Substitutions in a nanobody against an archaeal DUF371 protein

A tyrosine, with its broad aromatic ring, follows two serines on a loop of the target, a DUF371 domain-containing protein from a Candidatus Bathyarchaeota archaeon. The binder is a nanobody that covers this loop and a neighbouring one carrying histidine, arginine and threonine. All structures and effects on binding here come from computer prediction, and none is measured.

Target sequence: MEIIEAHGHPNITALHRTTLEITKERKLTPRASCIVAVGATKGAADLSPSFRELVRMGGFITLRLKVGDMIFEVHGKGVRDLELSHPTDIVCRKSSYVCPRTLMIKADGAAYDVPRRMAQMLKDSAKTIRIELEAFL

Starting binder: EVKLVESGGGLVQPGGSLRLSCAASGSTSRLPLMGWYRQTPGKQRDLVADITIDGRTNYGDSVKGRFTISRDNTKNTVYLQMNSLKPEDTAVYYCYGEDKYDVEYWGQGTQVTVSS

Computed backbone of the complex, before any changes:
């Protein structure tokens, strides 16, 4: 299990229909509609060797967001081609697109699927967000 | 700016076939990902199929084996061949594209209706 801590940001919208992203960066760019957490303690490149091995073997992956008493999960698949090499970003994708940020493909959820009440809590920069990543065969 | 234009929707009987097309135009010459989502009233858009620029395909479970996605990179066009259509395939079909910066592009949608 990987544990990542992050924070909310007033510019989080969670409106991207096909991706969900967490990032170490603290600024939001025009691409920010997929970002649900900022100031994260880990990017894709920081994931442990054992976790990376499970992902590259095509494991089942769960990303779990926890803020306050709310939990949101995204489930997807790893593939051999995942580099997990991006220094700041981690992305879940409903699509099959692979890039250095991609943690999982064929995800069952994206930023748009985050419950509206939770998305509102994510706008508070004082909120601590706990992200848990699990992978298994 | 990228613009996606769908064509090929319409009314068809159960068991019939349709072919959807979507052309991408604008400053982006090739999108790394193109595909199709569909939406019925009151529901979110669901993945139908996508295809990468190098030909890697992905299908939603309910259409696997019946639908085939393909693309012509020289025309920046994606196609969806829909065979063995069922009433449950009735939806608005949206062309979808994503550039290398994860900017999403959506077409206006084309109605597909499967009814006797």

Residues are numbered sequentially along each chain, with no antibody scheme. Each mutant is built on the running best, initially the starting binder, and compared with it.

1. Would aspartate 50 to lysine with asparagine 58 to threonine be expected to raise or lower binding? Result: Lower it greatly, most likely. In the binder's CDR2, Asp50 hydrogen-bonds to target Ser96 and rests against Ser95, while Asn58 lies against target Ser96 and Lys106. The mutant cannot be placed reliably on the target. A long, positive lysine may be a poor substitute for a short hydrogen-bond acceptor, but the two effects cannot be separated.

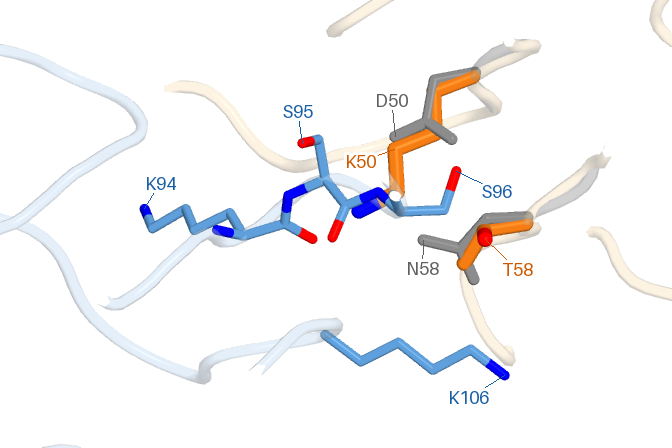
Aspartate 50 to lysine and asparagine 58 to threonine, laid onto the earlier pose near target Ser95, Ser96 and Lys106, with old side chains gray, new ones orange and target residues blue. In every panel, a dashed line is a polar contact in that particular model; some don't hold up in repeat predictions, and the text doesn't count them.

2. What impact does proline 32 to leucine have on binding strength? Result: Predicted binding strength decreases. Binder Pro32, in CDR1, sits against the ring of target Tyr97. Leucine is also nonpolar, but the mutant has no dependable bound position, so its contacts offer no explanation.

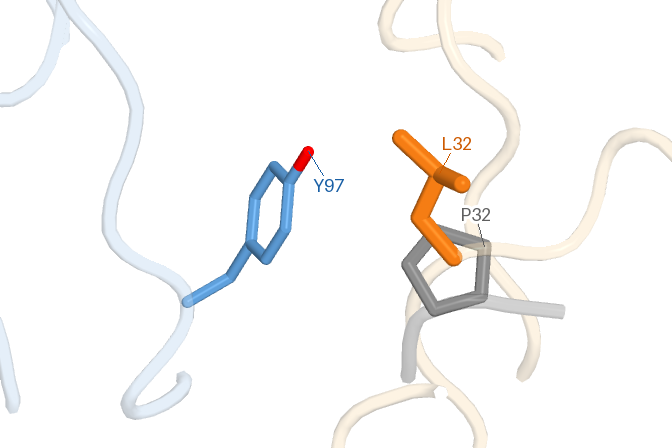
Proline 32 to leucine beside target Tyr97.

3. Is the mutant combining proline 32 to leucine with leucine 33 to phenylalanine a poorer binder than the running best? Result: No, it is predicted to be a better binder, and it becomes the running best. Binder Leu32 keeps the contact with target Tyr97, and Phe33 reaches both Ser95 and Tyr97, where Leu33 met only Ser95. Binder Asp102 also gains contact with target Cys34, while Asp50 stops resting on Ser95. Since Leu32 alone did worse, the gain probably comes from the phenylalanine ring, by itself or in partnership with Leu32.

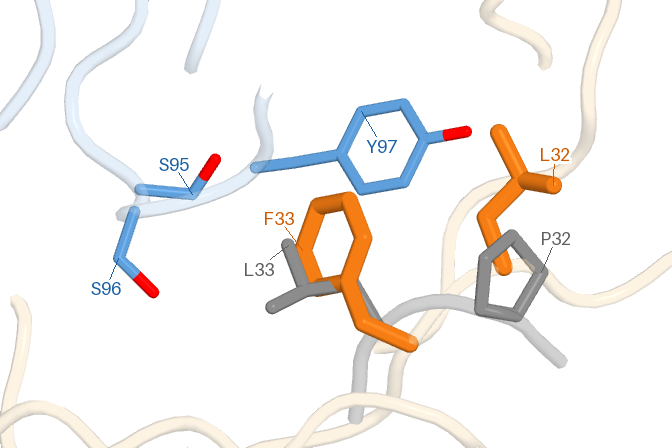
Proline 32 to leucine and leucine 33 to phenylalanine near target Ser95, Ser96 and Tyr97.

4. What does aspartate 50 to tyrosine do to affinity? Result: It sharply reduces predicted affinity. Binder Asp50 now hydrogen-bonds to both the backbone and the side chain of target Ser96. With tyrosine, no convincing complex emerges. Its bulky, neutral side chain probably cannot reproduce that pair of bonds.

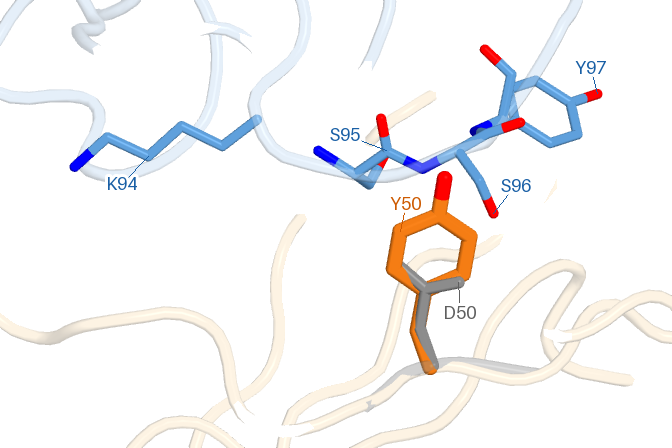
Aspartate 50 to tyrosine, laid onto the earlier pose near target Ser95, Ser96 and Tyr97.

5. Is phenylalanine 33 to methionine worth synthesizing for tighter binding? Result: No, it is predicted to bind far worse. Binder Phe33 lies across target Ser95 and Tyr97, whereas the methionine mutant finds no reliable placement. Methionine is hydrophobic but flexible, which suggests that a rigid, flat ring suits this surface better.

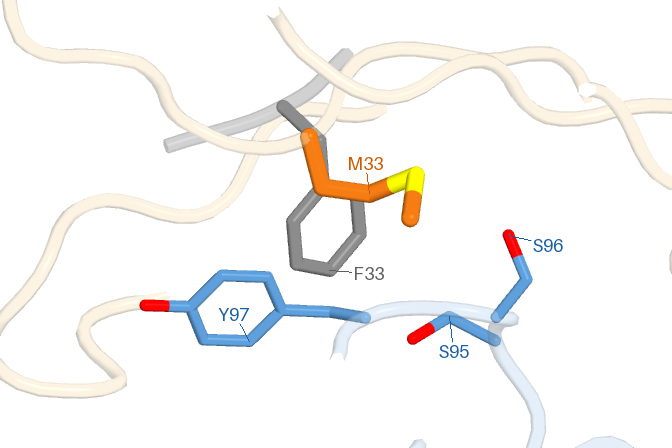
Phenylalanine 33 to methionine near target Ser95, Ser96 and Tyr97.

6. Does aspartate 50 to serine leave binding unchanged? Result: No, predicted binding goes down steeply, and the way the mutant would dock is uncertain. Serine is small and polar, so excess bulk cannot explain every loss at binder position 50. The reach and charge of aspartate's carboxylate seem to matter for holding target Ser96.

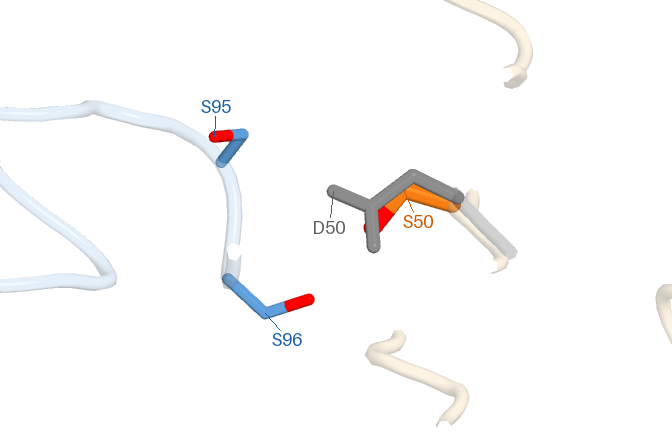
Aspartate 50 to serine, laid onto the earlier pose near target Ser95 and Ser96.

7. Would arginine 30 to serine be expected to raise or lower binding? Result: Raise it, most likely, and this mutant is the new running best. Neither side chain at this CDR1 position makes lasting contact with the target, though binder Gln44, in the framework, gains a hydrogen bond to target Lys94. Shedding a positive charge might help at a site rich in arginine and lysine, but the local contacts do not explain the gain.

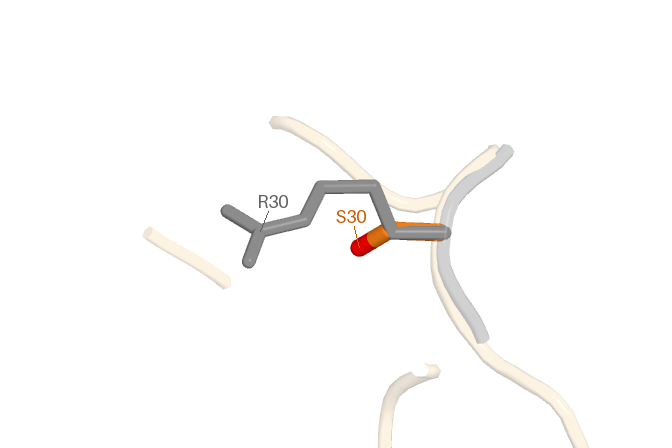
Arginine 30 to serine, with no target residue close enough to draw.

8. What impact does phenylalanine 33 to leucine with tyrosine 101 to aspartate have on binding strength? Result: Predicted binding strength decreases greatly, and no trustworthy complex is found. Binder Tyr101, in CDR3, has no stable target contact in the running best, while Phe33 covers target Ser95 and Tyr97. Losing the Phe33 ring is the likelier cause, although this pair cannot establish that.

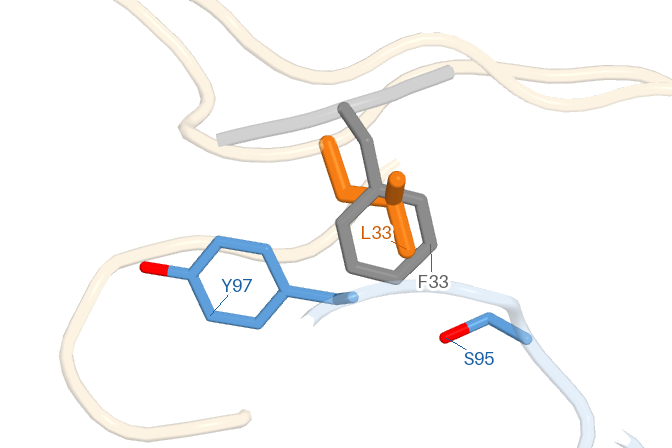
Phenylalanine 33 to leucine near target Ser95 and Tyr97.

9. Is the glutamate 104 to leucine mutant a poorer binder than the running best? Result: Yes, a far poorer one in the prediction. Binder Glu104, in CDR3, lies against target His16 and Arg17, hydrogen-bonding to the histidine and to the arginine's backbone. A leucine side chain can make neither bond, which may be why the mutant has no well-defined bound position.

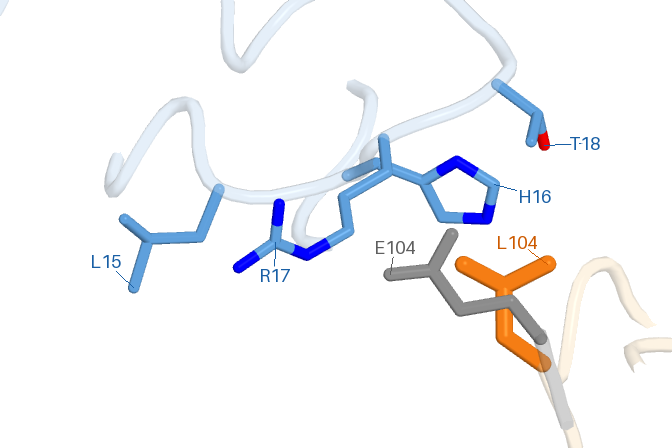
Glutamate 104 to leucine near target His16, Arg17 and Thr18.

10. What does aspartate 50 to leucine with arginine 56 to lysine do to affinity? Result: It greatly reduces predicted affinity, leaving the binder's placement in doubt. Binder Arg56, in CDR2, only grazes target Val98 in the running best, and lysine keeps its charge. Leucine resembles aspartate in shape but cannot hydrogen-bond to target Ser96 through its side chain, making it the more plausible cause.

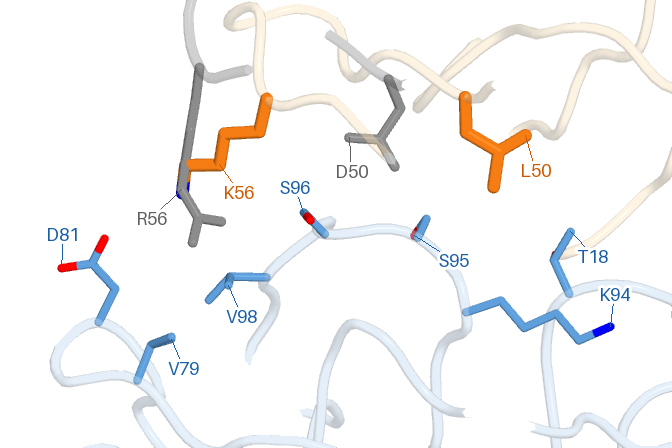
Aspartate 50 to leucine and arginine 56 to lysine near target Asp81, Ser95, Ser96 and Val98.

11. Is phenylalanine 33 to leucine, on its own, worth synthesizing for tighter binding? Result: No, it is expected to bind much worse, with no credible docking. This substitution is therefore enough to account for the loss in mutant 8. Like methionine, leucine appears unable to stand in for the aromatic ring against target Ser95 and Tyr97.

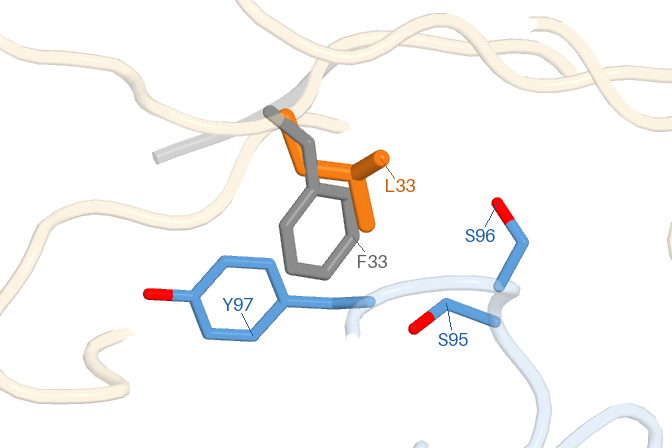
Phenylalanine 33 to leucine near target Ser95, Ser96 and Tyr97.

12. Does asparagine 58 to glycine with tyrosine 101 to aspartate leave binding unchanged? Result: No, predicted binding goes up by a large margin, and both substitutions join the running best. Binder Asn58 lay against target Ser96 and hydrogen-bonded to Lys106, whereas Gly58 merely brushes Ser96. Binder position 101 has no persistent contact before or after. Glycine might relieve crowding, or aspartate might complement the positive site, but the contacts do not account for the gain and neither substitution can be credited alone.

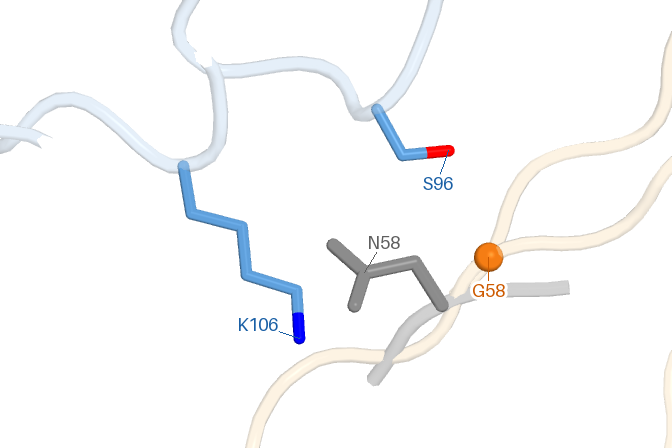
Asparagine 58 to glycine near target Ser96 and Lys106.

13. Would leucine 32 to phenylalanine be expected to raise or lower binding? Result: Lower it, most likely. Both binder side chains rest against target Tyr97, so no lost contact explains the decline. With Phe33 next door, a second ring may simply fit less well.

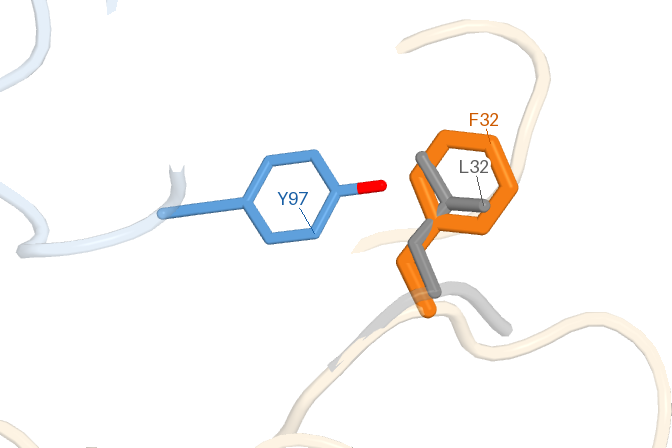
Leucine 32 to phenylalanine beside target Tyr97.

14. What impact does arginine 56 to histidine with glutamate 104 to leucine have on binding strength? Result: Predicted binding strength decreases steeply. Binder His56 loses the faint contact with target Val98. Binder Leu104 still touches target His16 but loses both hydrogen bonds and the contact with Arg17, from which binder Trp106 and Arg45 also part. A new salt bridge between binder Asp101 and target Arg31 does not compensate. Together with mutant 9, this points to the loss of Glu104 as the main problem.

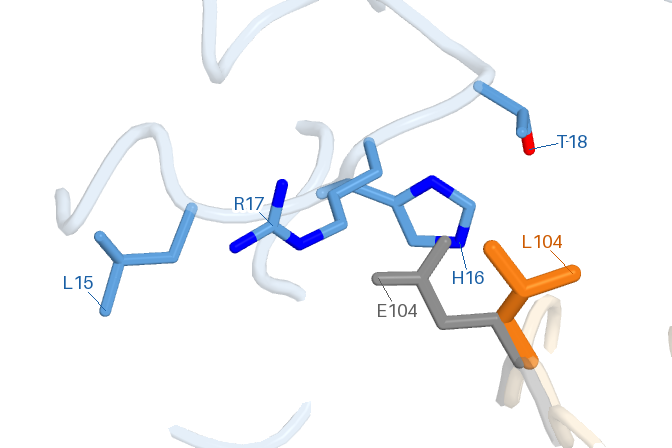
Glutamate 104 to leucine near target His16, Arg17 and Thr18.

15. Is the mutant combining aspartate 50 to leucine with glycine 58 to serine a poorer binder than the running best? Result: Yes, it is predicted to be much poorer, and it cannot be positioned with confidence. Leucine again removes the binder carboxylate that holds target Ser96, and serine adds a side chain where Gly58 just skims that residue. The other position 50 mutants implicate leucine, though serine may contribute.

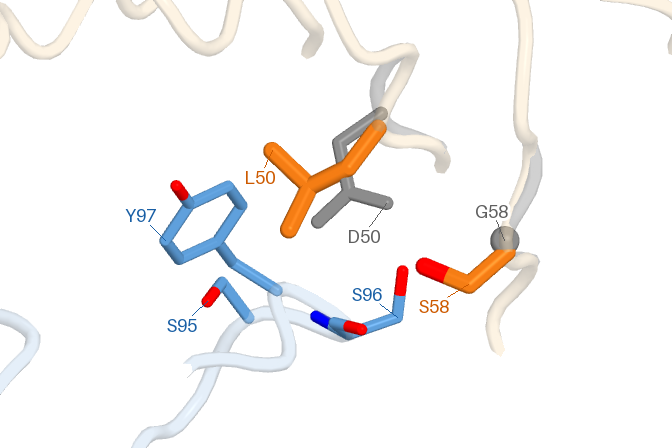
Aspartate 50 to leucine and glycine 58 to serine, laid onto the earlier pose near target Ser95, Ser96 and Tyr97.

The overall best is mutant 12, which differs from the start by Ser30, Leu32, Phe33, Gly58 and Asp101. It is predicted to bind far better than the starting binder, and its interface is modelled with confidence.

Final binder: EVKLVESGGGLVQPGGSLRLSCAASGSTSSLLFMGWYRQTPGKQRDLVADITIDGRTGYGDSVKGRFTISRDNTKNTVYLQMNSLKPEDTAVYYCYGEDKDDVEYWGQGTQVTVSS

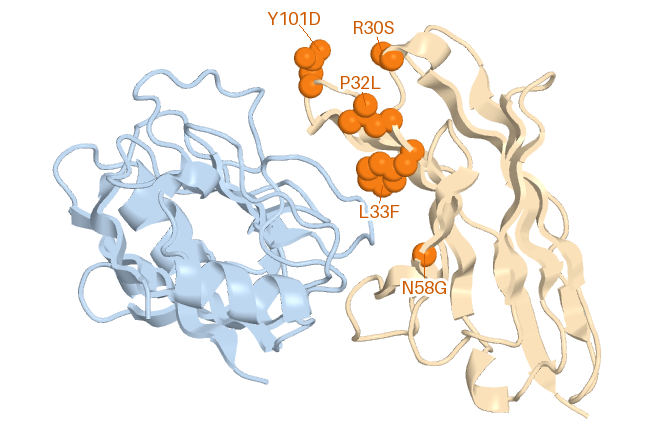
The whole final complex, with the target pale blue, the binder pale orange and side chains that differ from the start as orange spheres.

The predictions favor three anchors on the binder: an aromatic Phe33 against target Ser95 and Tyr97, a short acidic Asp50 hydrogen-bonded to target Ser96, and an acidic Glu104 holding target His16 and the Arg17 backbone. They also favor leucine at binder position 32 when Phe33 accompanies it, serine over arginine at 30, and the pairing of Gly58 with Asp101.

Other contacts support the modelled interface but remain untested. Binder Tyr96 and Glu98 hydrogen-bond to target Thr18, and binder Trp106 lies against target Arg17 and Thr18. Binder Glu98, Asp102 and Asp61 form salt bridges with target Arg93, Arg101 and Lys106, respectively, suggesting that this site welcomes well-placed negative charge.

On these predictions, the binder changes to avoid are leucine or methionine at 33, a second ring at 32, leucine at 104, and replacing Asp50, since every mutant lacking it fares far worse.